Substitutions in a nanobody against an ASCH domain-containing protein

Target, an ASCH domain-containing protein: MKALTVQQPWAWAIFHGKRVENRTQLWSYRGPLAIHAGARWSDRGEDSFLVRSAFREHNRWWDGRTTLPRDPFEMGAIIGVVDLVDVHPDGKRCCPPWGESGYVEHGGRERRRITHLVLENPRALAEPIPCKGALGLWNVPTDIVETINAAVIP

Starting nanobody, numbered sequentially along the chain: EVQLVESGGGVVQPGGSLRLSCAASGFTFSSFRMYWYRQAAGIERELIAYISSTGRTFYVDSVKGRFTISRDNSENTMYLQMNSLRAEDTGLYYCARAKGKVLPPFGPNEKDFHWGQGTLVTVSS

The two are predicted to dock like this:
């Protein structure tokens, strides 16, 4: 099973309506994808209207007028599994609203087209599994795969 | 059979304290995240706090700094220490656990949790 490390709050959003993850790689892998919430927070995600709207909908105790509270977001853990069903470059805003458009700078000199990772069948773990992440697509350790499968396979 | 039994509710004056308990049985308590919800008359149940299997806690803004959630895995019991109680804290307090190890899409509903019977907390002036 492959995993992808995603910064919070974007990782949370994948299980609350975010069906597209934005990257610059064109990976060929398709199938089960563990979503690992990384150790780093995304300030851009914190300010996202889409994330804030989804969070407000699922967290009615929050009035929506402050900065996004960070406490509810799991960090350094696998929080669930999705199916990675497609990977394609952005084509004239092809995946609204979560699919972003344009290019991302790498190293200040290179621009790479945004790629859309299309995600389906989100299965959020009731109890996240603490583990370390890695860059790119990485292999979930065997013992963790067994724990995930025990939770998500009926 | 999963059973959750709340206790420790009662009548207190504003500014007072109560300690609630949730006794759990029929499952491996130490493996599950546990929740406290409350329900005021005419209102849907609302989340107030949770504690993970590893002891990570969360509180909604209205109780943060006044309430403390804890667990004792050796006694299969969760606690809610409630200090500086206010009239708006009046309600039926429930402990809860998700039914499965996978949460339903778009977040949990009442039907996706195991609930206790509730314990009544009344904060009266």
């Amino acid at each position: 099973m492959k995993a992808l490390t995603v910064q919070q709050p974007w990782a949370w959003a994948i299980f609350h309506g975010k069906r597209v993850e934005n990257r610059t790689q064109l990976w060929s892998y398709r199938g089960p994808l563990a979503i690992h919430a990384g150790a780093r927070w995304s300030d851009r995600g914190e300010d996202s209207f889409l994330v804030r709207s989804a969070f407000r909908e699922h967290n009615r105790w929050w009035d929506g007028r402050t900065t996004l509270p960070r406490d509810p977001f799991e960090m350094g853990a696998i929080i669930g599994v999705v199916d990675l069903v497609d990977v394609h470059p952005d084509g004239k805003r092809c995946c609204p609203p979560w699919g972003e458009s344009g290019y991302v700078e790498h190293g200040g000199r290179e621009r790479r087209r945004i790629t859309h990772l299309v995600l389906e069948n989100p299965r959020a773990l009731a109890e996240p599994i603490p583990c370390k992440g890695a860059l790119g697509l990485w292999n979930v350790p065997t013992d963790i795969v067994e724990t995930i499968n025990a939770a998500v396979i009926p | 059979e999963v059973q959750l039994v709340e206790s420790g509710g009662g009548v207190v004056q504003p500014g007072g304290s109560l300690r609630l308990s949730c006794a759990a049985s029929g499952f491996t308590f130490s493996s599950f995240r546990m929740y406290w919800y409350r329900q005021a008359a005419g209102i849907e149940r609302e989340l107030i706090a949770y504690i993970s299997s590893t002891g990570r806690t969360f509180y909604v803004d209205s109780v943060k700094g006044r309430f403390t959630i804890s667990r004792d895995n050796s006694e299969n019991t969760m606690y809610l220490q409630m200090n500086s109680l206010r009239a708006e804290d009046t309600g039926l307090y429930y402990c809860a656990r998700a039914k499965g190890k996978v949460l339903p899409p778009f977040g949990p509903n009442e039907k996706d949790f195991h609930w206790g019977q509730g314990t009544l907390v009344t904060v009266s002036s």

All structures here are computed, and every effect on binding is a prediction that has not been tested at the bench.

Step 1 changes F to G at position 106, in the nanobody's CDR3. F106 makes a backbone hydrogen bond to target H58. The predicted effect is positive, and the G106 variant becomes the working design. The bond to H58 survives, although elsewhere binder S53 loses a hydrogen bond to target E127. The phenyl ring is evidently unnecessary for the H58 contact, and glycine may let the loop settle more comfortably, but no new contact accounts for the gain.

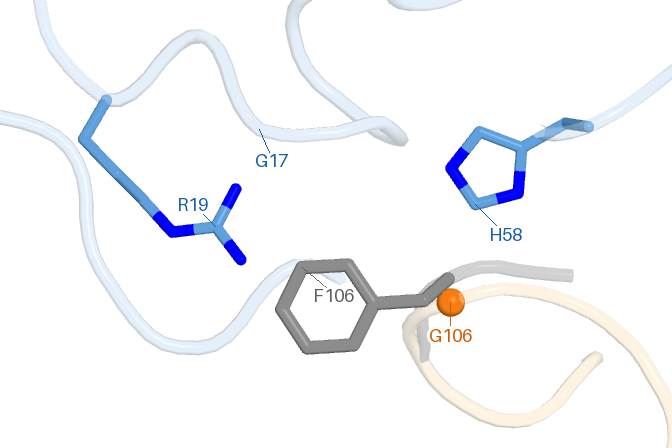
F to G at binder position 106, with the old side chain in gray, the new residue in orange and target G17, R19 and H58 in blue. Each close-up shows one of several predicted models, with close polar atoms joined by dashes; only those that persist from model to model count as bonds in the text.

Step 2 tries S to R at position 53, in CDR2. The serine rests against target E127 and makes a backbone hydrogen bond to it. The modelled interaction gets weaker, so S53 stays. Arginine still lies against E127, but the backbone bond is gone and no salt bridge replaces it. Opposite charges pair well only when the geometry allows, and this long side chain probably fits poorly so close to the glutamate.

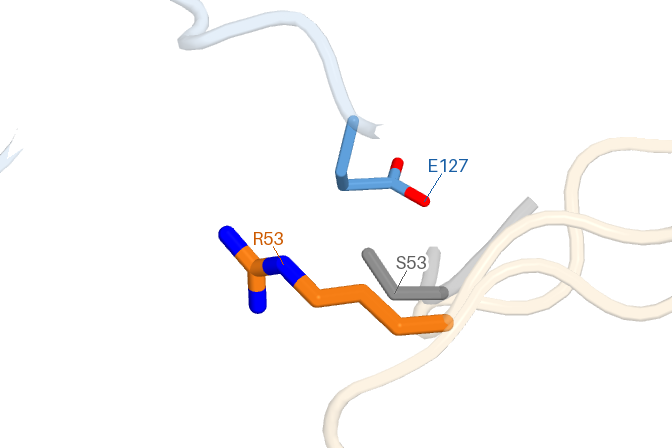
S to R at binder position 53, shown with target E127.

In step 3 the substitution is R to L at position 33, in CDR1. R33 forms salt bridges with target E74 and E127, along with a backbone hydrogen bond to E127. The result is a large predicted loss, and the working design keeps its arginine. The variant cannot be placed on the target with confidence, so its contacts are unknown. Leucine has neither the charge nor the reach of arginine, which likely leaves these glutamates without an important partner.

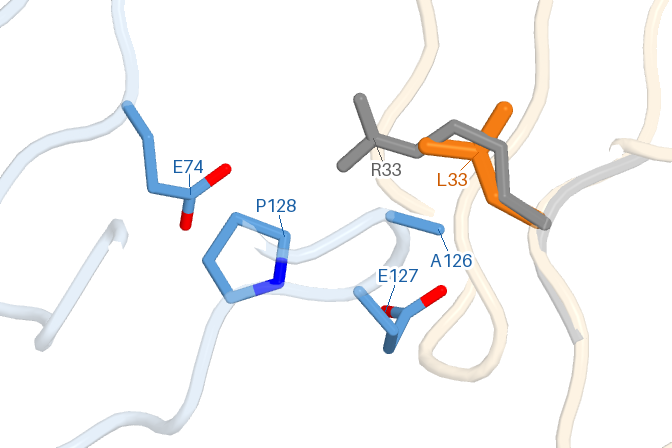
R to L at binder position 33, with target E74, A126, E127 and P128.

Step 4 changes K to E at position 101, in CDR3. K101 shares a backbone-to-backbone hydrogen bond with target A126 and leans against target A151. The substitution is predicted to destabilize the complex and is dropped. Glutamate keeps the same contacts, so they do not explain the loss. One possibility is that reversing the charge is unfavorable near a target site that carries several acidic residues.

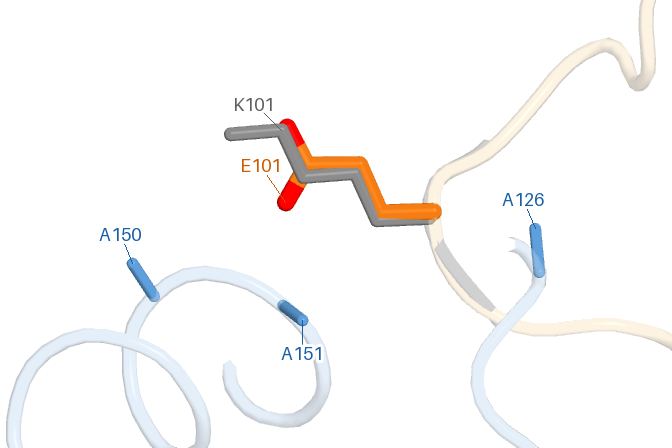
K to E at binder position 101, alongside target A126, A150 and A151.

Step 5 is K to E at position 111, a CDR3 residue with no persistent contact with the target. The predicted effect is roughly neutral, and K111 is retained. The glutamate makes no lasting contact either. Set beside step 4, this suggests that the cost of a charge reversal depends on where it sits more than on the nanobody's net charge.

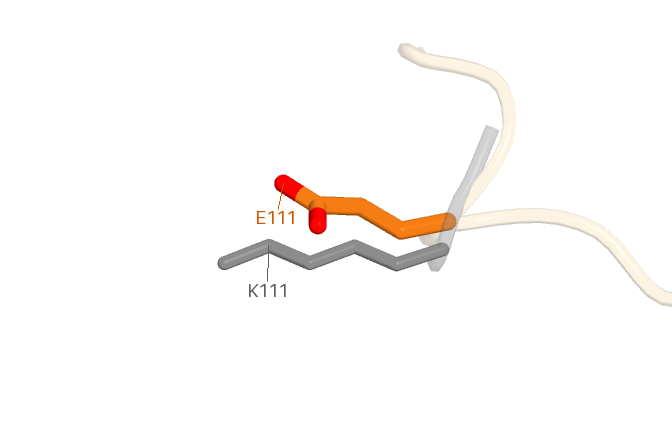
K to E at binder position 111, with no target residue near enough to draw.

Step 6 changes S to D at position 52, in CDR2, where the serine only grazes target E127. The modelled interaction gets much weaker, and the substitution is discarded. No reliable bound arrangement emerges for the variant. A likely reason is that aspartate brings a negative charge up against E127, which binder R33 uses for a salt bridge.

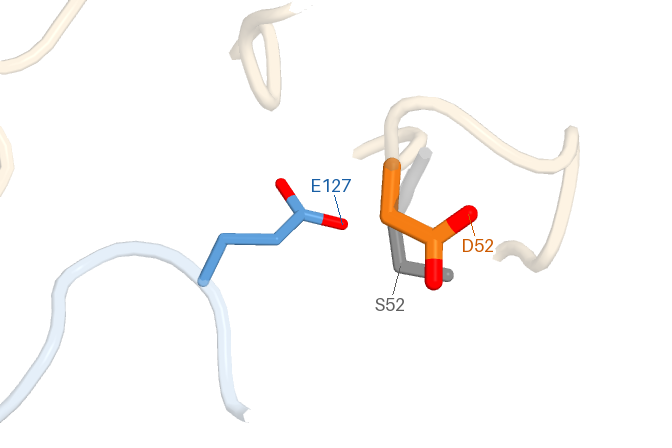
S to D at binder position 52, next to target E127.

Step 7 tries F to P at position 32, in CDR1. F32 has only marginal contact with target E127. The predicted effect is strongly negative, so F32 remains. The variant has no trustworthy placement on the target. Proline restricts the backbone and lacks an amide hydrogen, so it may distort the loop that presents neighboring R33. Losing the aromatic ring could also leave that loop less well supported.

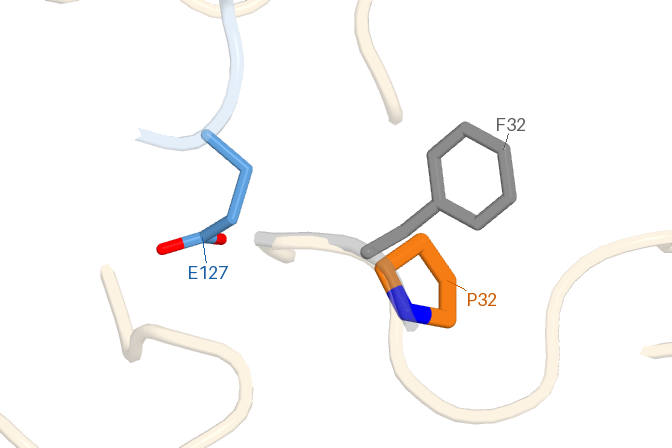
F to P at binder position 32, with the variant laid onto the earlier design's pose and target E127 drawn.

In step 8 the substitution is Y to F at position 50, in CDR2. Y50 hydrogen bonds to the backbone of target P72 in the starting design, but in the working design it merely brushes that residue. The change is predicted to stabilize the complex, and F50 joins G106 in the working design. Phenylalanine touches P72 just as lightly, so the contacts offer no clear explanation. A hydroxyl that is shielded from water without a good partner carries a cost, and removing it may be what helps.

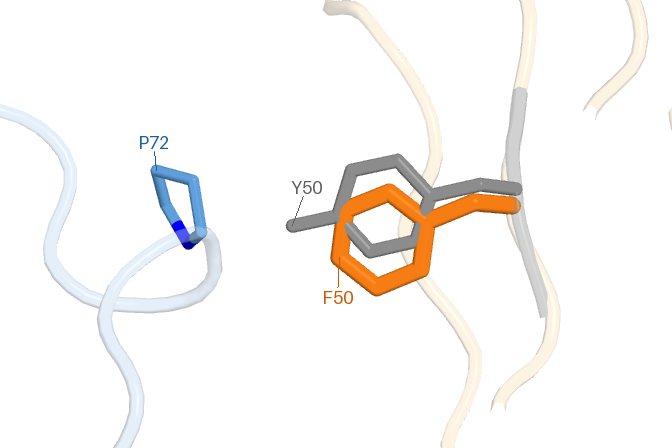
Y to F at binder position 50, shown with target P72.

Step 9 changes F to Y at position 32, where the phenylalanine still just reaches target E127. The modelled interaction is about as strong as before, and the working design keeps F32. Tyrosine makes the same glancing contact. Together with the proline result, this suggests that either aromatic residue preserves the shape of CDR1, with the added hydroxyl contributing little.

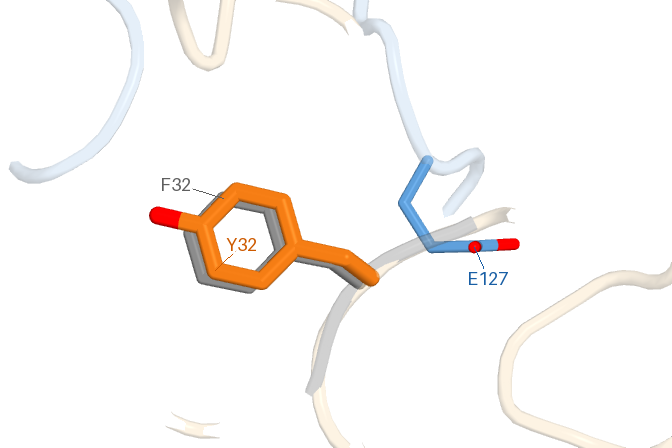
F to Y at binder position 32, beside target E127.

Step 10 is N to S at position 109, in CDR3. N109 has no consistent contact with the target. The outcome is a predicted gain, and S109 is carried forward. The serine does not engage the target steadily either, but binder G106 acquires a backbone-to-backbone hydrogen bond with target F15. The benefit is probably indirect, with the smaller residue letting CDR3 adopt a shape that lines up its main chain with the target's.

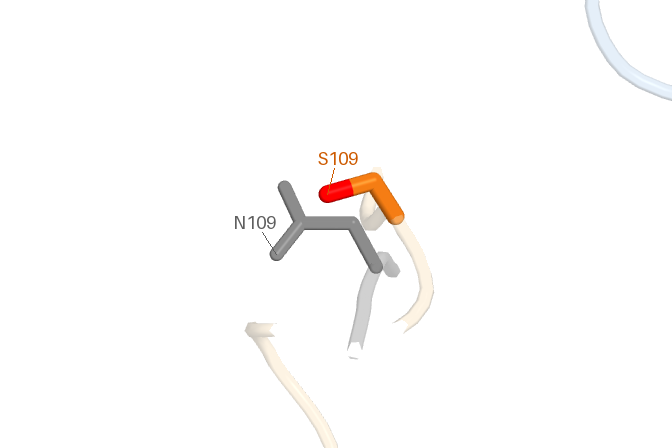
N to S at binder position 109, where no target residue is close enough to appear.

Step 11 tries F to Y at position 58, in CDR2. The F58 ring nestles against target W61, D71 and P72. The substitution is predicted to destabilize the complex substantially and is not kept. Tyrosine holds on to D71 and P72 but loses contact with W61. There may be no room or bonding partner for the hydroxyl, forcing the ring away from the tryptophan. The same exchange that is neutral at lightly engaged position 32 appears costly where the ring is closely packed.

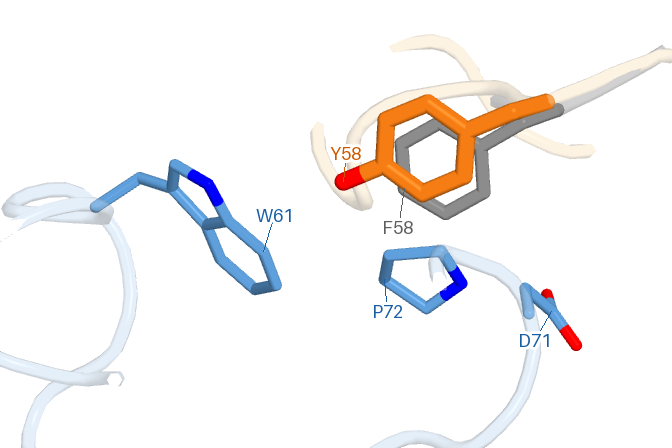
F to Y at binder position 58, with target W61, D71 and P72.

Step 12 changes G to H at position 106. In the working design, the glycine makes backbone hydrogen bonds to target H58 and to the main chain of target F15. The predicted effect is negative, so G106 stays. Histidine loses these bonds and finds no stable contact of its own. Since glycine fares better here than either phenylalanine or histidine, the loop probably benefits from its small size or its unusual backbone freedom.

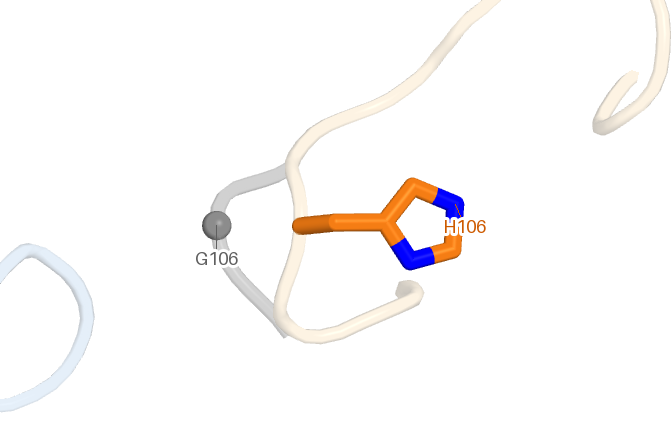
G to H at binder position 106, with the old binder laid onto the new pose and no target residue near enough to draw.

In step 13 the substitution is S to K at position 52, where the serine sits at the edge of contact with target E127. A large predicted loss follows, and the working design is unchanged. How the variant would sit on the target is uncertain. Lysine's charge complements the nearby target glutamates, but its long side chain may crowd the space where binder R33 meets them, or repel that arginine.

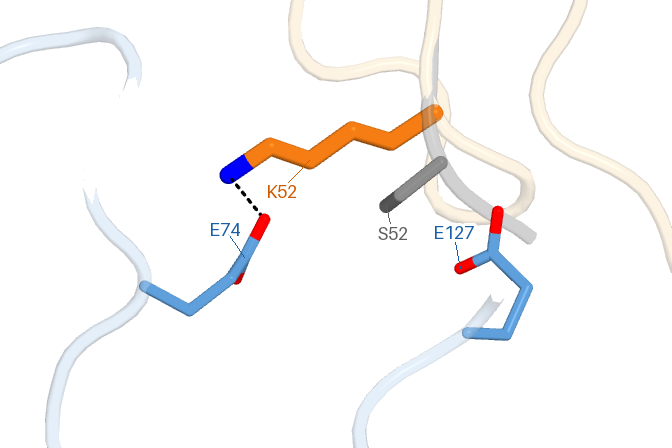
S to K at binder position 52, shown with target E74 and E127.

Step 14 repeats S to D at position 52, now in a working design that includes F50 and S109. The serine's contact with target E127 is still faint. The predicted effect is again strongly negative, and S52 is retained. This time the contacts can be read: the aspartate presses against E127, putting like charges close together. Binder R33 loses its salt bridge to E127, and binder S53 no longer rests on that residue. In CDR3, V102 gains contact with target A151 and P105 with target P122, but this apparently cannot offset the repulsion and the broken ion pair.

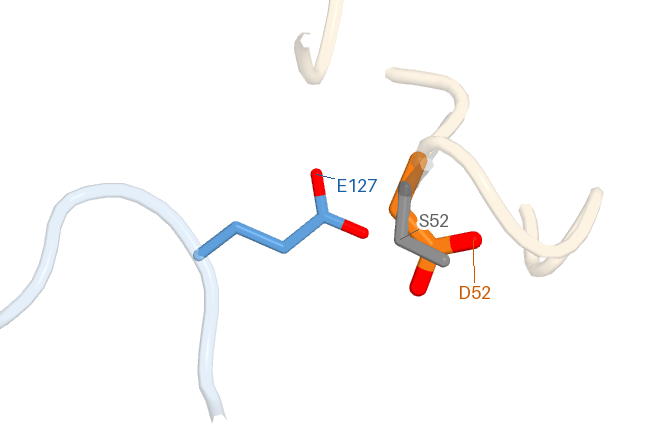
S to D at binder position 52 in the updated working design, with target E127.

Step 15 changes R to F at position 33, replacing the arginine that pairs with target E74 and E127 and makes a backbone hydrogen bond to E127. The modelled interaction becomes far weaker, so R33 stays. As with leucine, no dependable model of the complex results. The failure of both an aliphatic and an aromatic replacement suggests that bulk cannot stand in for arginine's charge and hydrogen bonding.

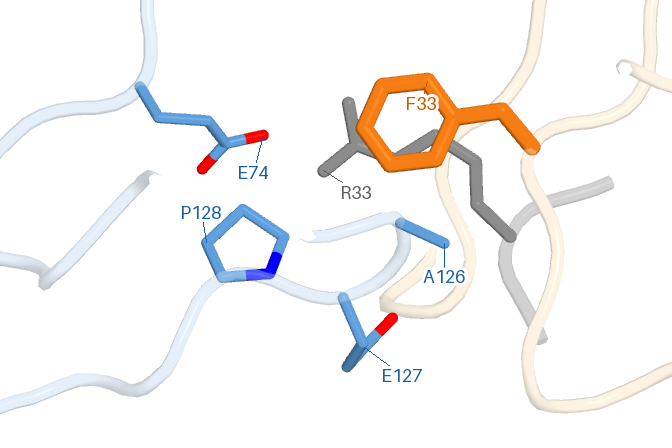
R to F at binder position 33, alongside target E74, A126, E127 and P128.

Step 16 tries S to N at position 52, where the serine lightly touches target E127. The substitution brings a predicted loss and is set aside. Asparagine gains a hydrogen bond to target E74 and lies against E127, but binder R33 loses its salt bridge to E127. The new bond seems a poor trade for that ion pair. Acidic, basic and neutral replacements all do worse than serine, so limited space is the likeliest common cause, with charge of either sign perhaps adding to the penalty.

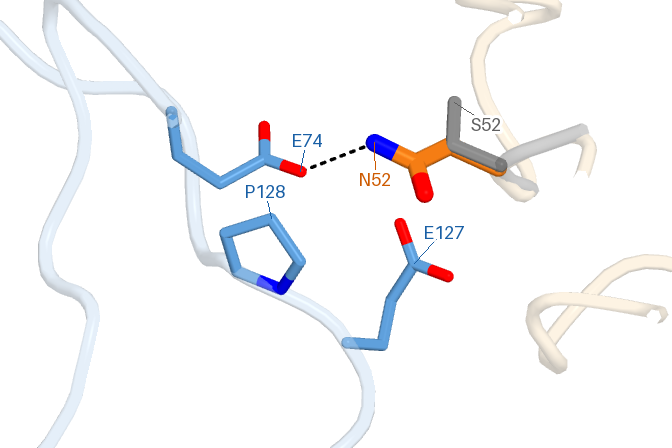
S to N at binder position 52, with target E74, E127 and P128.

The best design overall combines F to G at position 106, Y to F at position 50 and N to S at position 109. Its modelled interaction is much stronger than that of the starting nanobody, and its interface is predicted with confidence.

Final nanobody: EVQLVESGGGVVQPGGSLRLSCAASGFTFSSFRMYWYRQAAGIERELIAFISSTGRTFYVDSVKGRFTISRDNSENTMYLQMNSLRAEDTGLYYCARAKGKVLPPGGPSEKDFHWGQGTLVTVSS

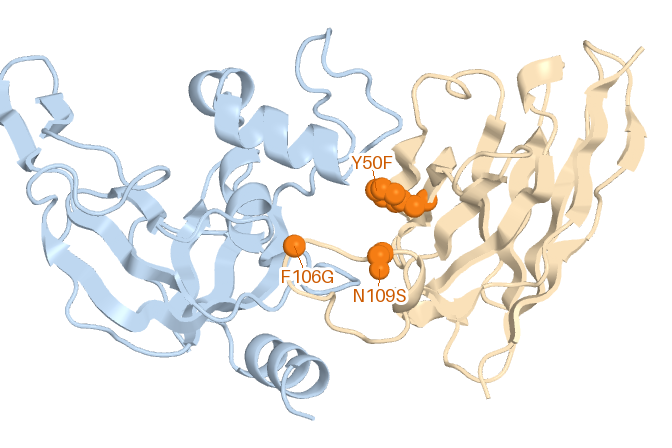
The whole final complex, with the target in pale blue, the nanobody in pale orange and the side chains that differ from the start as orange spheres.

The predictions favor a binder that meets this target's acidic residues with well-placed positive charges. Binder R33 is central, pairing with target E74 and E127. Binder R56 also pairs with E74 and hydrogen bonds to the backbone of target D71, while framework K64 forms a salt bridge with D71, although neither position is varied here. Around E127, small polar side chains are favored at binder positions 52 and 53, and in the final model S53 has recovered the hydrogen bond lost in step 1.

On the patch formed by target W61 and P72, the models prefer phenylalanine to tyrosine at binder positions 50 and especially 58, with framework V60 also resting on W61. CDR3 contributes largely through its main chain, with K101 and L103 bonding to target A126 and A124, and G106 to target F15 and H58, while binder V102 fits against target R123 and V152. Glycine at 106 and serine at 109 appear to suit the shape of this loop.

The predictions argue against hydrophobic replacements for binder R33, larger residues at 52 or 53 even when their charge looks complementary, acidic residues at 52 or 101, proline at 32, a hydroxyl on the ring at 58 and a bulky side chain at 106.